A Nanobody Against the Rieske Iron-Sulphur Domain: Changes at the Interface, Round by Round

The target is the Rieske (2Fe-2S) iron-sulphur domain protein from Actinomycetota; both chains are numbered sequentially from their first residue.

Target sequence: MPLCRVGELAPGEMRRVVREDGPPLAVYNVDGVFHATDDTCTHARASLTEGDLDGCEVVCPVHMGAFDVRSGEPLCFPVTRALRTYEVAVEDGVVWALDSAPARS

Starting nanobody, the first incumbent: EVQLVESGGGTVQPGGSLRLSCEVSGTTLKILSMGWDRQAPGKQRELVATIRYSGKKIYADSVKGRFAISRDKDKNTVYLEMNNLKPEDTAVYYCDVFTYDPVTREGTQSWGQGTQVTVSS

Every structure and every effect below is computed, the effects by comparing how a structure prediction model rated each interface, and nothing was measured in a laboratory.

1. Round 1 combined L32F+F98L+R105K, one change in CDR1 and two in CDR3. The predicted effect was strongly negative, and the incumbent stayed. In it, the binder's Leu32 touched target Glu73 and Leu75, while Phe98 lay against target Pro74, Leu75 and Cys76. Arg105 paired backbone to backbone with target Ala82, and its side chain hydrogen-bonded to the backbone of target Leu83. The model did not place the variant reliably, so its new contacts are unknown. One possible reason is that leucine lacks the aromatic ring of Phe98, but the three changes cannot be separated.

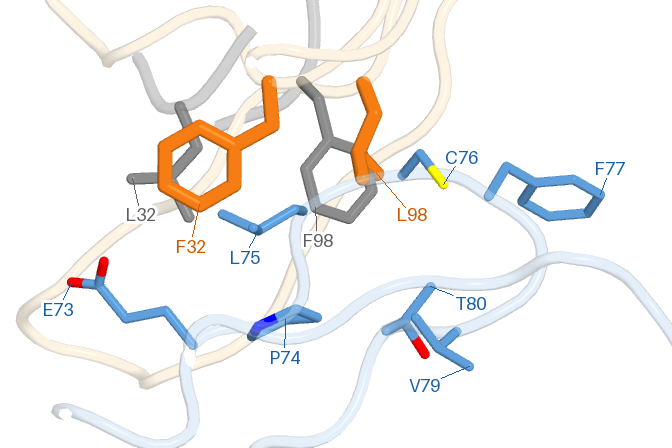
F98L and L32F near target residues Glu73, Pro74, Leu75, Cys76 and Phe77, with the old side chains in gray, the new ones in orange and the target in blue. Here and below, any dashes link polar atoms that lie close in one sampled model; the text counts only contacts that most of the models share.

2. Round 2 made a single CDR3 change, Y100H. Predicted binding was strongly reduced, so the incumbent was kept. Its Tyr100 rested against target Glu73, Pro74 and Ala82, a patch that mixes one acidic residue with two nonpolar ones. Histidine's pose was uncertain. It has a ring too, but a smaller and more polar one, which probably covers the nonpolar part of this patch less well.

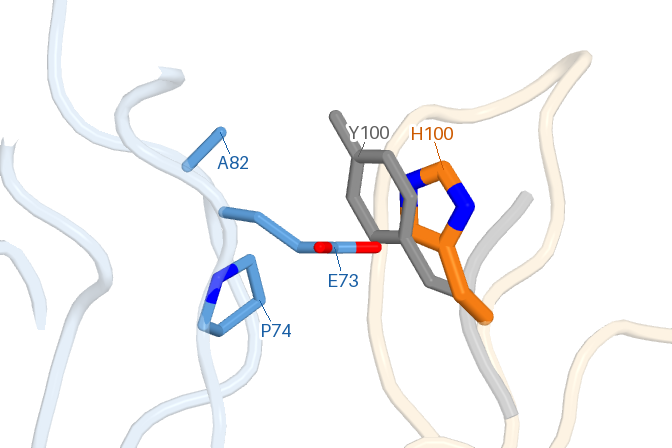
Y100H beside target residues Glu73, Pro74 and Ala82.

3. Round 3 returned to the same CDR3 position with Y100T. Predicted binding was reduced, though less severely than with histidine, and the incumbent stayed. Threonine is much smaller than tyrosine and has no ring, so it likely gives up much of the surface that Tyr100 offered to target Glu73, Pro74 and Ala82. The variant's own contacts could not be modelled with confidence.

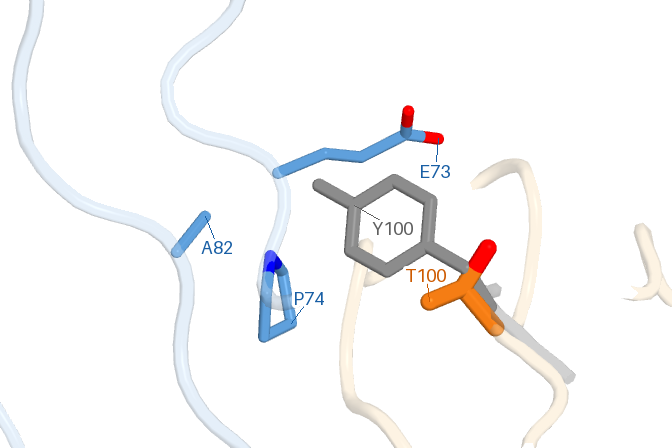
Y100T beside target residues Glu73, Pro74 and Ala82.

4. Round 4 tried Y100R, again alone. The predicted effect was strongly negative, and the incumbent remained. Arginine is long and positively charged, so a pairing with target Glu73 might have been hoped for, but no dependable pose emerged to show one. As with histidine and threonine, the broad aromatic face of Tyr100 was lost, and a charge is probably a poor substitute for it beside target Pro74 and Ala82.

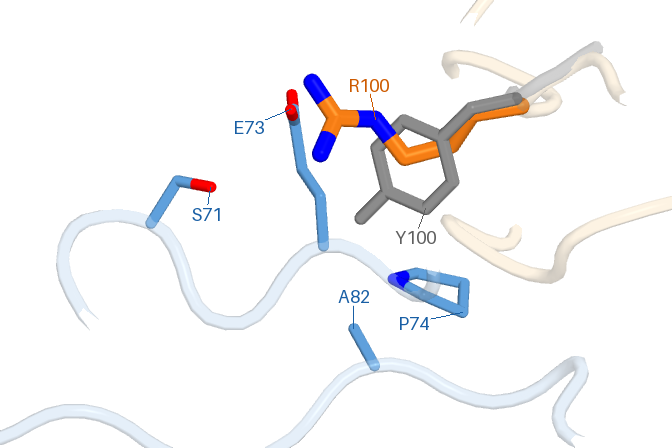
Y100R, laid onto the earlier design's pose, near target residues Ser71, Glu73, Pro74 and Ala82.

5. Round 5 joined R52S in CDR2 to F98L+E106M in CDR3. Predicted binding was strongly reduced, and the incumbent held. Arg52 had formed a salt bridge with target Glu57 and also touched target Leu75 and Cys76; Phe98 covered target Pro74, Leu75 and Cys76; Glu106 lay against target Arg81. Serine is short and uncharged, so it cannot replace the salt bridge, which may account for part of the loss. The variant's pose was unreliable, and the shares of the three changes remain unknown.

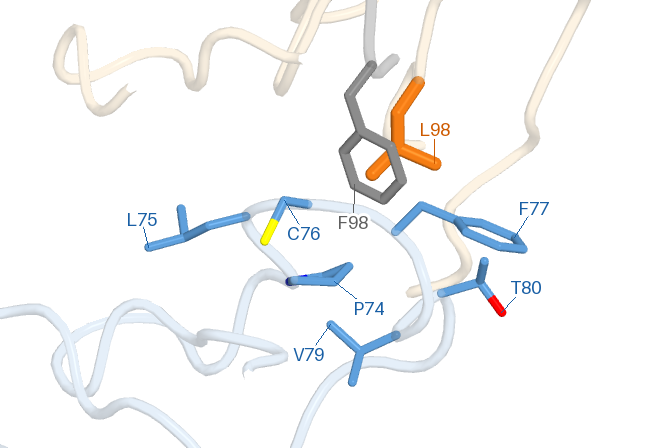
F98L near target residues Pro74, Leu75, Cys76, Phe77, Val79 and Thr80.

6. Round 6 tested R105I in CDR3 by itself. Predicted binding was reduced, and the incumbent stayed. Arg105 had touched target Ala82, paired with it through the backbone, and used its side chain to hydrogen-bond to the backbone of target Leu83. Isoleucine's side chain is purely hydrocarbon and cannot make that last bond, a likely contributor to the drop. Whether the backbone pairing survived is unclear, since the variant was not confidently placed.

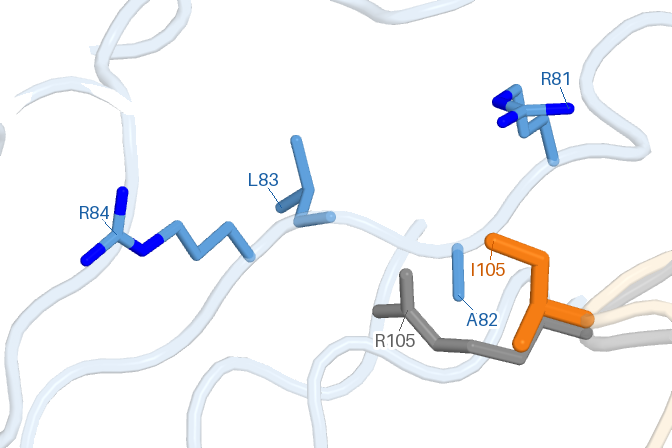
R105I near target residues Arg81, Ala82, Leu83 and Arg84.

7. Round 7 brought together R52Y+R105K+Q109R, the first in CDR2 and the others in CDR3. The predicted effect was strongly negative, leaving the incumbent in place. Before the changes, Arg52 was paired with target Glu57, Arg105 was bonded to target Ala82 and Leu83, and Gln109 sat against target Phe77. Tyrosine carries no positive charge to offer Glu57, which may have hurt. With no trustworthy pose and three changes at once, the loss cannot be assigned.

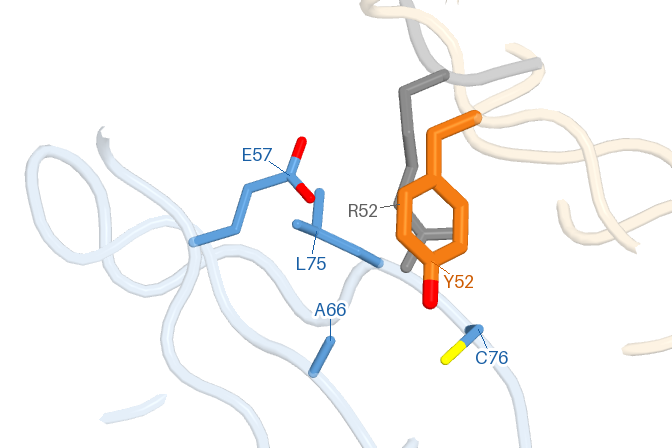
R52Y near target residues Glu57, Ala66, Leu75 and Cys76.

8. Round 8 paired L32V in CDR1 with S54N in CDR2. Predicted binding was improved, and the double variant became the incumbent. Val32 kept the contact with target Leu75 but gave up the one with target Glu73. Ser54 had only grazed target Glu57, and Asn54 made no steady contact at all. These direct contacts do not explain the gain, nor do they show which change was responsible.

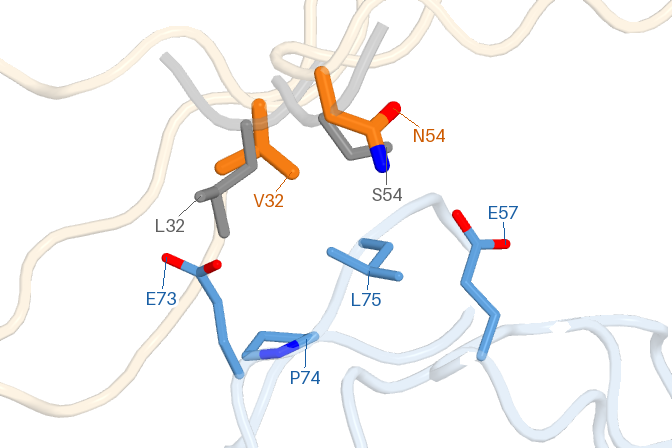
L32V and S54N near target residues Glu57, Glu73, Pro74 and Leu75.

9. Round 9 applied F98E+R105A, both in CDR3. Predicted binding was strongly reduced, and the round 8 design stayed the incumbent. There, Phe98 reached target Phe77 and Thr80 as well as Pro74, Leu75 and Cys76, and Arg105 kept its bonds to target Ala82 and Leu83. Glutamate would put a negative charge into a mostly nonpolar pocket, a plausible source of trouble. Alanine also removes the side chain that bonded to Leu83, so the two effects are tangled, and the new pose was uncertain.

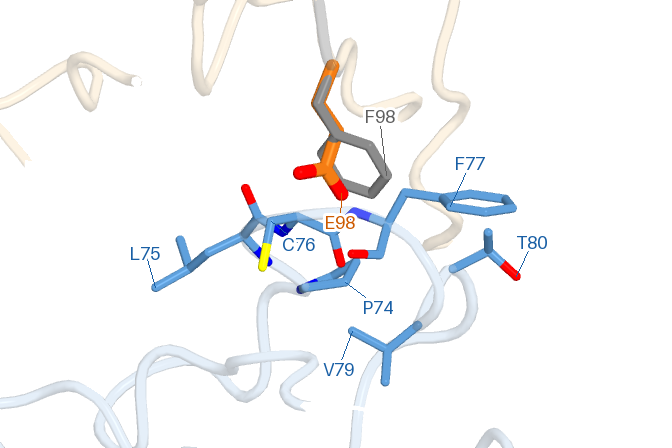
F98E, laid onto the earlier design's pose, near target residues Pro74, Leu75, Cys76, Phe77, Val79 and Thr80.

10. Round 10 made three CDR3 changes, F98L+R105G+E106S. The predicted effect was strongly negative, and the incumbent was retained. Phe98 had filled the pocket lined by target Pro74, Leu75, Cys76, Phe77 and Thr80, Arg105 had bonded to target Ala82 and Leu83, and Glu106 had formed a salt bridge with target Arg81. Glycine has no side chain with which to reach Leu83, and serine has no charge for Arg81. Either loss could matter, but the variant was not clearly posed and its parts were not tested separately.

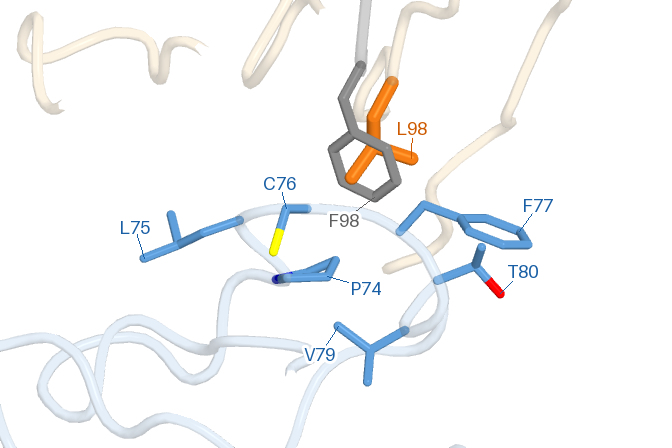
F98L near target residues Pro74, Leu75, Cys76, Phe77, Val79 and Thr80.

11. Round 11 changed one CDR3 residue, Q109K. Predicted binding was reduced, so the incumbent stayed. Here the model did give a clear pose: Lys109 still lay against target Phe77, just as Gln109 had. The listed contacts therefore do not explain the drop. The added positive charge is the obvious chemical difference, but its role is unproven.

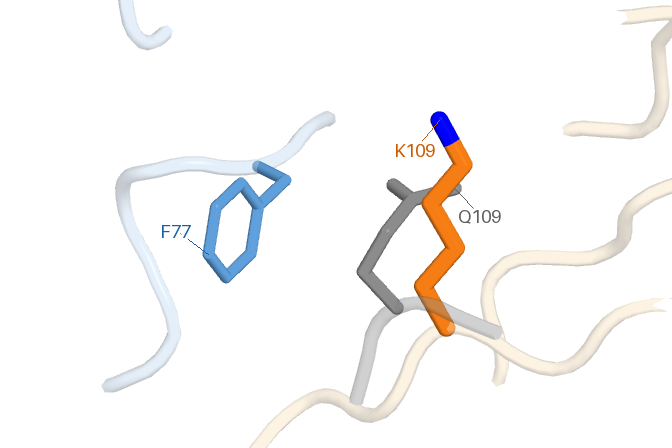
Q109K beside target residue Phe77.

12. Round 12 combined V32N in CDR1, Y53K in CDR2 and E106I in CDR3. Predicted binding was improved, and this triple variant became the incumbent. Asn32 hydrogen-bonded to target Glu73 and to the backbone of target Pro74 while still touching Leu75. Lys53 formed a salt bridge with Glu73, where Tyr53 had made no steady contact. Ile106 gave up the salt bridge with target Arg81 and only skimmed Arg81 and Thr80. Arg52 also lost its contact with Leu75, and Lys56 some of its contact with Glu57. The new polar partners for Glu73 probably outweighed these losses, though the three changes were not separated.

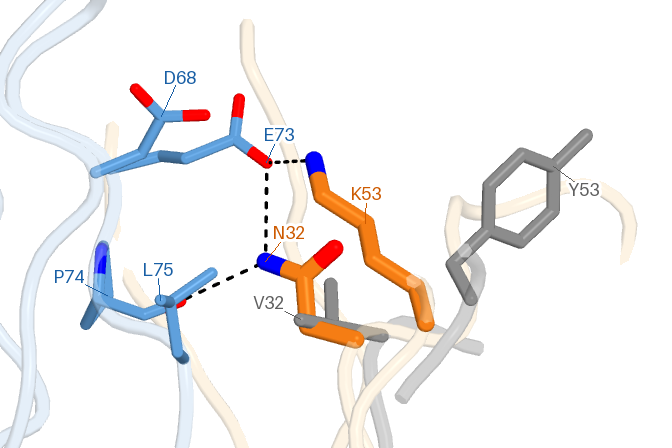
V32N and Y53K near target residues Asp68, Glu73, Pro74 and Leu75.

13. Round 13 introduced S33V in CDR1, K56I in CDR2 and F98I in CDR3. The predicted effect was strongly negative, and the round 12 design remained the incumbent. Ser33's side chain had hydrogen-bonded to the backbone of target Leu75, Lys56 had formed salt bridges with target Asp54 and Glu57, and Phe98 had covered Pro74, Leu75, Cys76 and Phe77. Valine and isoleucine can supply neither the hydrogen bond nor the charge, which fits the result. The individual shares are unknown, and the variant's pose was not dependable.

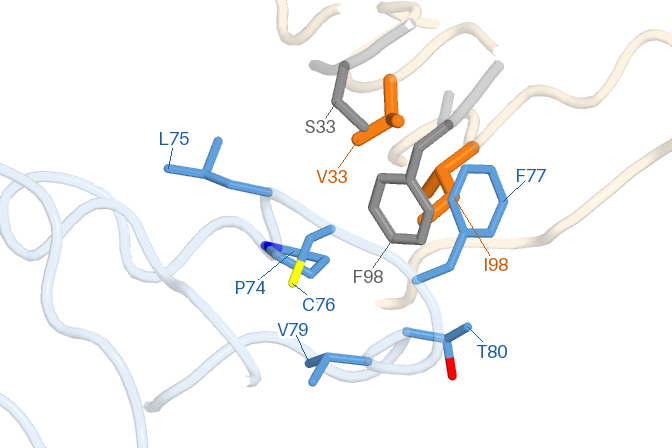
F98I and S33V near target residues Pro74, Leu75, Cys76, Phe77, Val79 and Thr80.

14. Round 14 made one CDR2 change, N54Y. Predicted binding was improved, and the variant became the incumbent. Asn54 had by then a hydrogen bond to target Glu57. Tyr54 exchanged it for hydrogen bonds to target Asp68 and Arg70 and broad contact with Cys56, Glu57, Asp68 and Leu75. Nearby, Arg52 gained contact with target Ala66, while Lys56 lost its salt bridge with Glu57. Tyrosine's size and its combination of ring and hydroxyl likely suit this mixed surface.

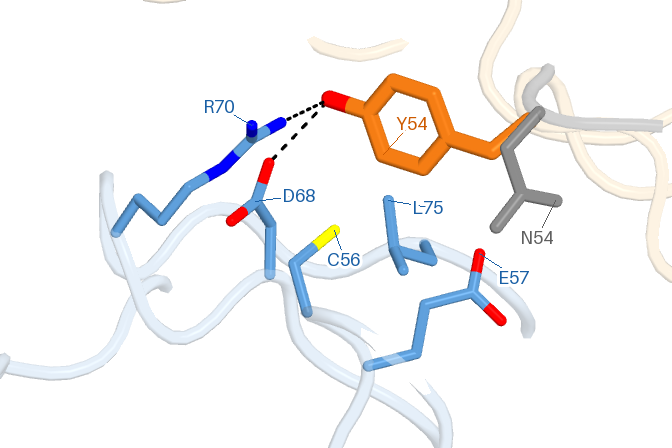
N54Y near target residues Cys56, Glu57, Asp68, Arg70 and Leu75.

15. Round 15 tested R52Y in CDR2, this time alone. Predicted binding was strongly reduced, and the incumbent stayed. Tyr52 still touched target Glu57, Ala66 and Cys76, and Lys56 made added contact with target Asp54 and Glu57. What disappeared was the salt bridge between Arg52 and Glu57. Keeping the contact but losing the charge was evidently not enough, which suggests that the charge matters here.

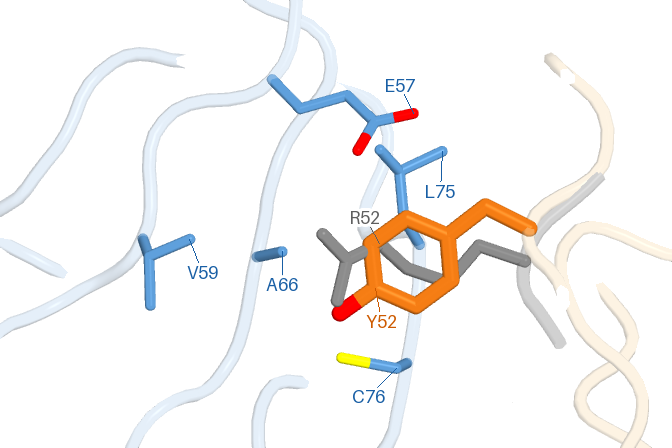
R52Y near target residues Glu57, Val59, Ala66, Leu75 and Cys76.

16. Round 16 placed N32R in CDR1. The predicted effect was strongly negative, and the incumbent was kept. Arg32 formed a salt bridge with target Glu73 and still touched Leu75, but the hydrogen bonds of Asn32 to Glu73 and to the backbone of Pro74 were gone, as was the salt bridge from the binder's Lys30 to Glu73. One positive charge seems to have displaced another, with little net gain in charge pairing.

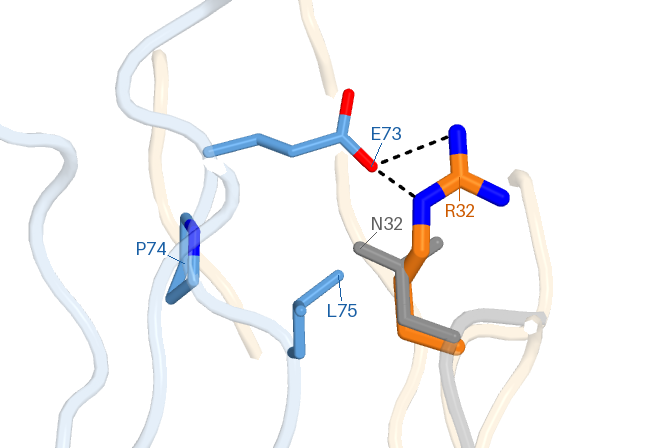
N32R near target residues Glu73, Pro74 and Leu75.

The overall best was the design from round 14, which differs from the start by L32N+Y53K+S54Y+E106I. Its predicted binding was greatly improved over the starting nanobody, and its interface was modelled with confidence.

Final sequence: EVQLVESGGGTVQPGGSLRLSCEVSGTTLKINSMGWDRQAPGKQRELVATIRKYGKKIYADSVKGRFAISRDKDKNTVYLEMNNLKPEDTAVYYCDVFTYDPVTRIGTQSWGQGTQVTVSS

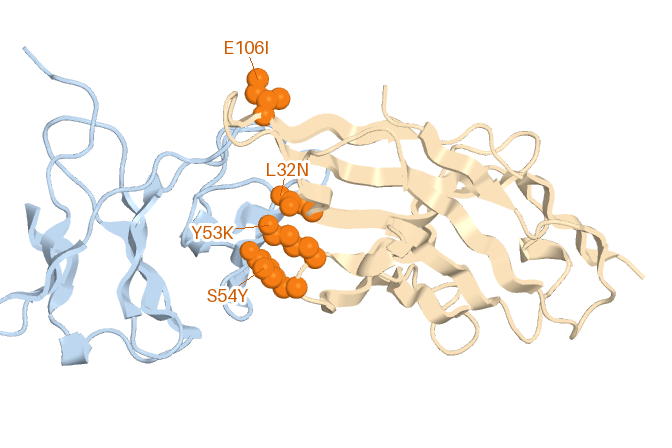
The whole final complex, with the target in pale blue, the binder in pale orange and the side chains that differ from the start as orange spheres.

What this target wants from a binder, as far as the predictions go, is positive charge and polar groups around its acidic residues, and aromatic surface over its nonpolar loop.

Position 52 favors arginine, paired with target Glu57: tyrosine failed there alone, and serine failed within a group. At position 54, tyrosine beat asparagine in a direct comparison. Near target Glu73, Lys30 and Lys53 provide charge and Asn32 provides hydrogen bonds. Asparagine and lysine arrived together at 32 and 53, so their separate worth is open, but arginine at 32 is best avoided.

In CDR3, the predictions favor tyrosine at 100, where histidine, threonine and arginine each failed alone. They also favor phenylalanine at 98, in the pocket around target Leu75 and Cys76. Leucine, isoleucine and glutamate all failed there, though only alongside other changes. Arginine is preferred at 105, since isoleucine alone was worse; lysine, alanine and glycine were seen only in losing groups. Glutamine is preferred to lysine at 109, for reasons the contacts do not show. Position 106 looks more tolerant, because isoleucine was part of an improved design despite losing a salt bridge.

Ser33 and Lys56 make sensible polar and charged contacts, but they were changed only together with Phe98, so their importance is still an inference. The main things to avoid are removing the charge at 52, trimming the ring at 100, and adding a positive charge where neighboring lysines already serve Glu73.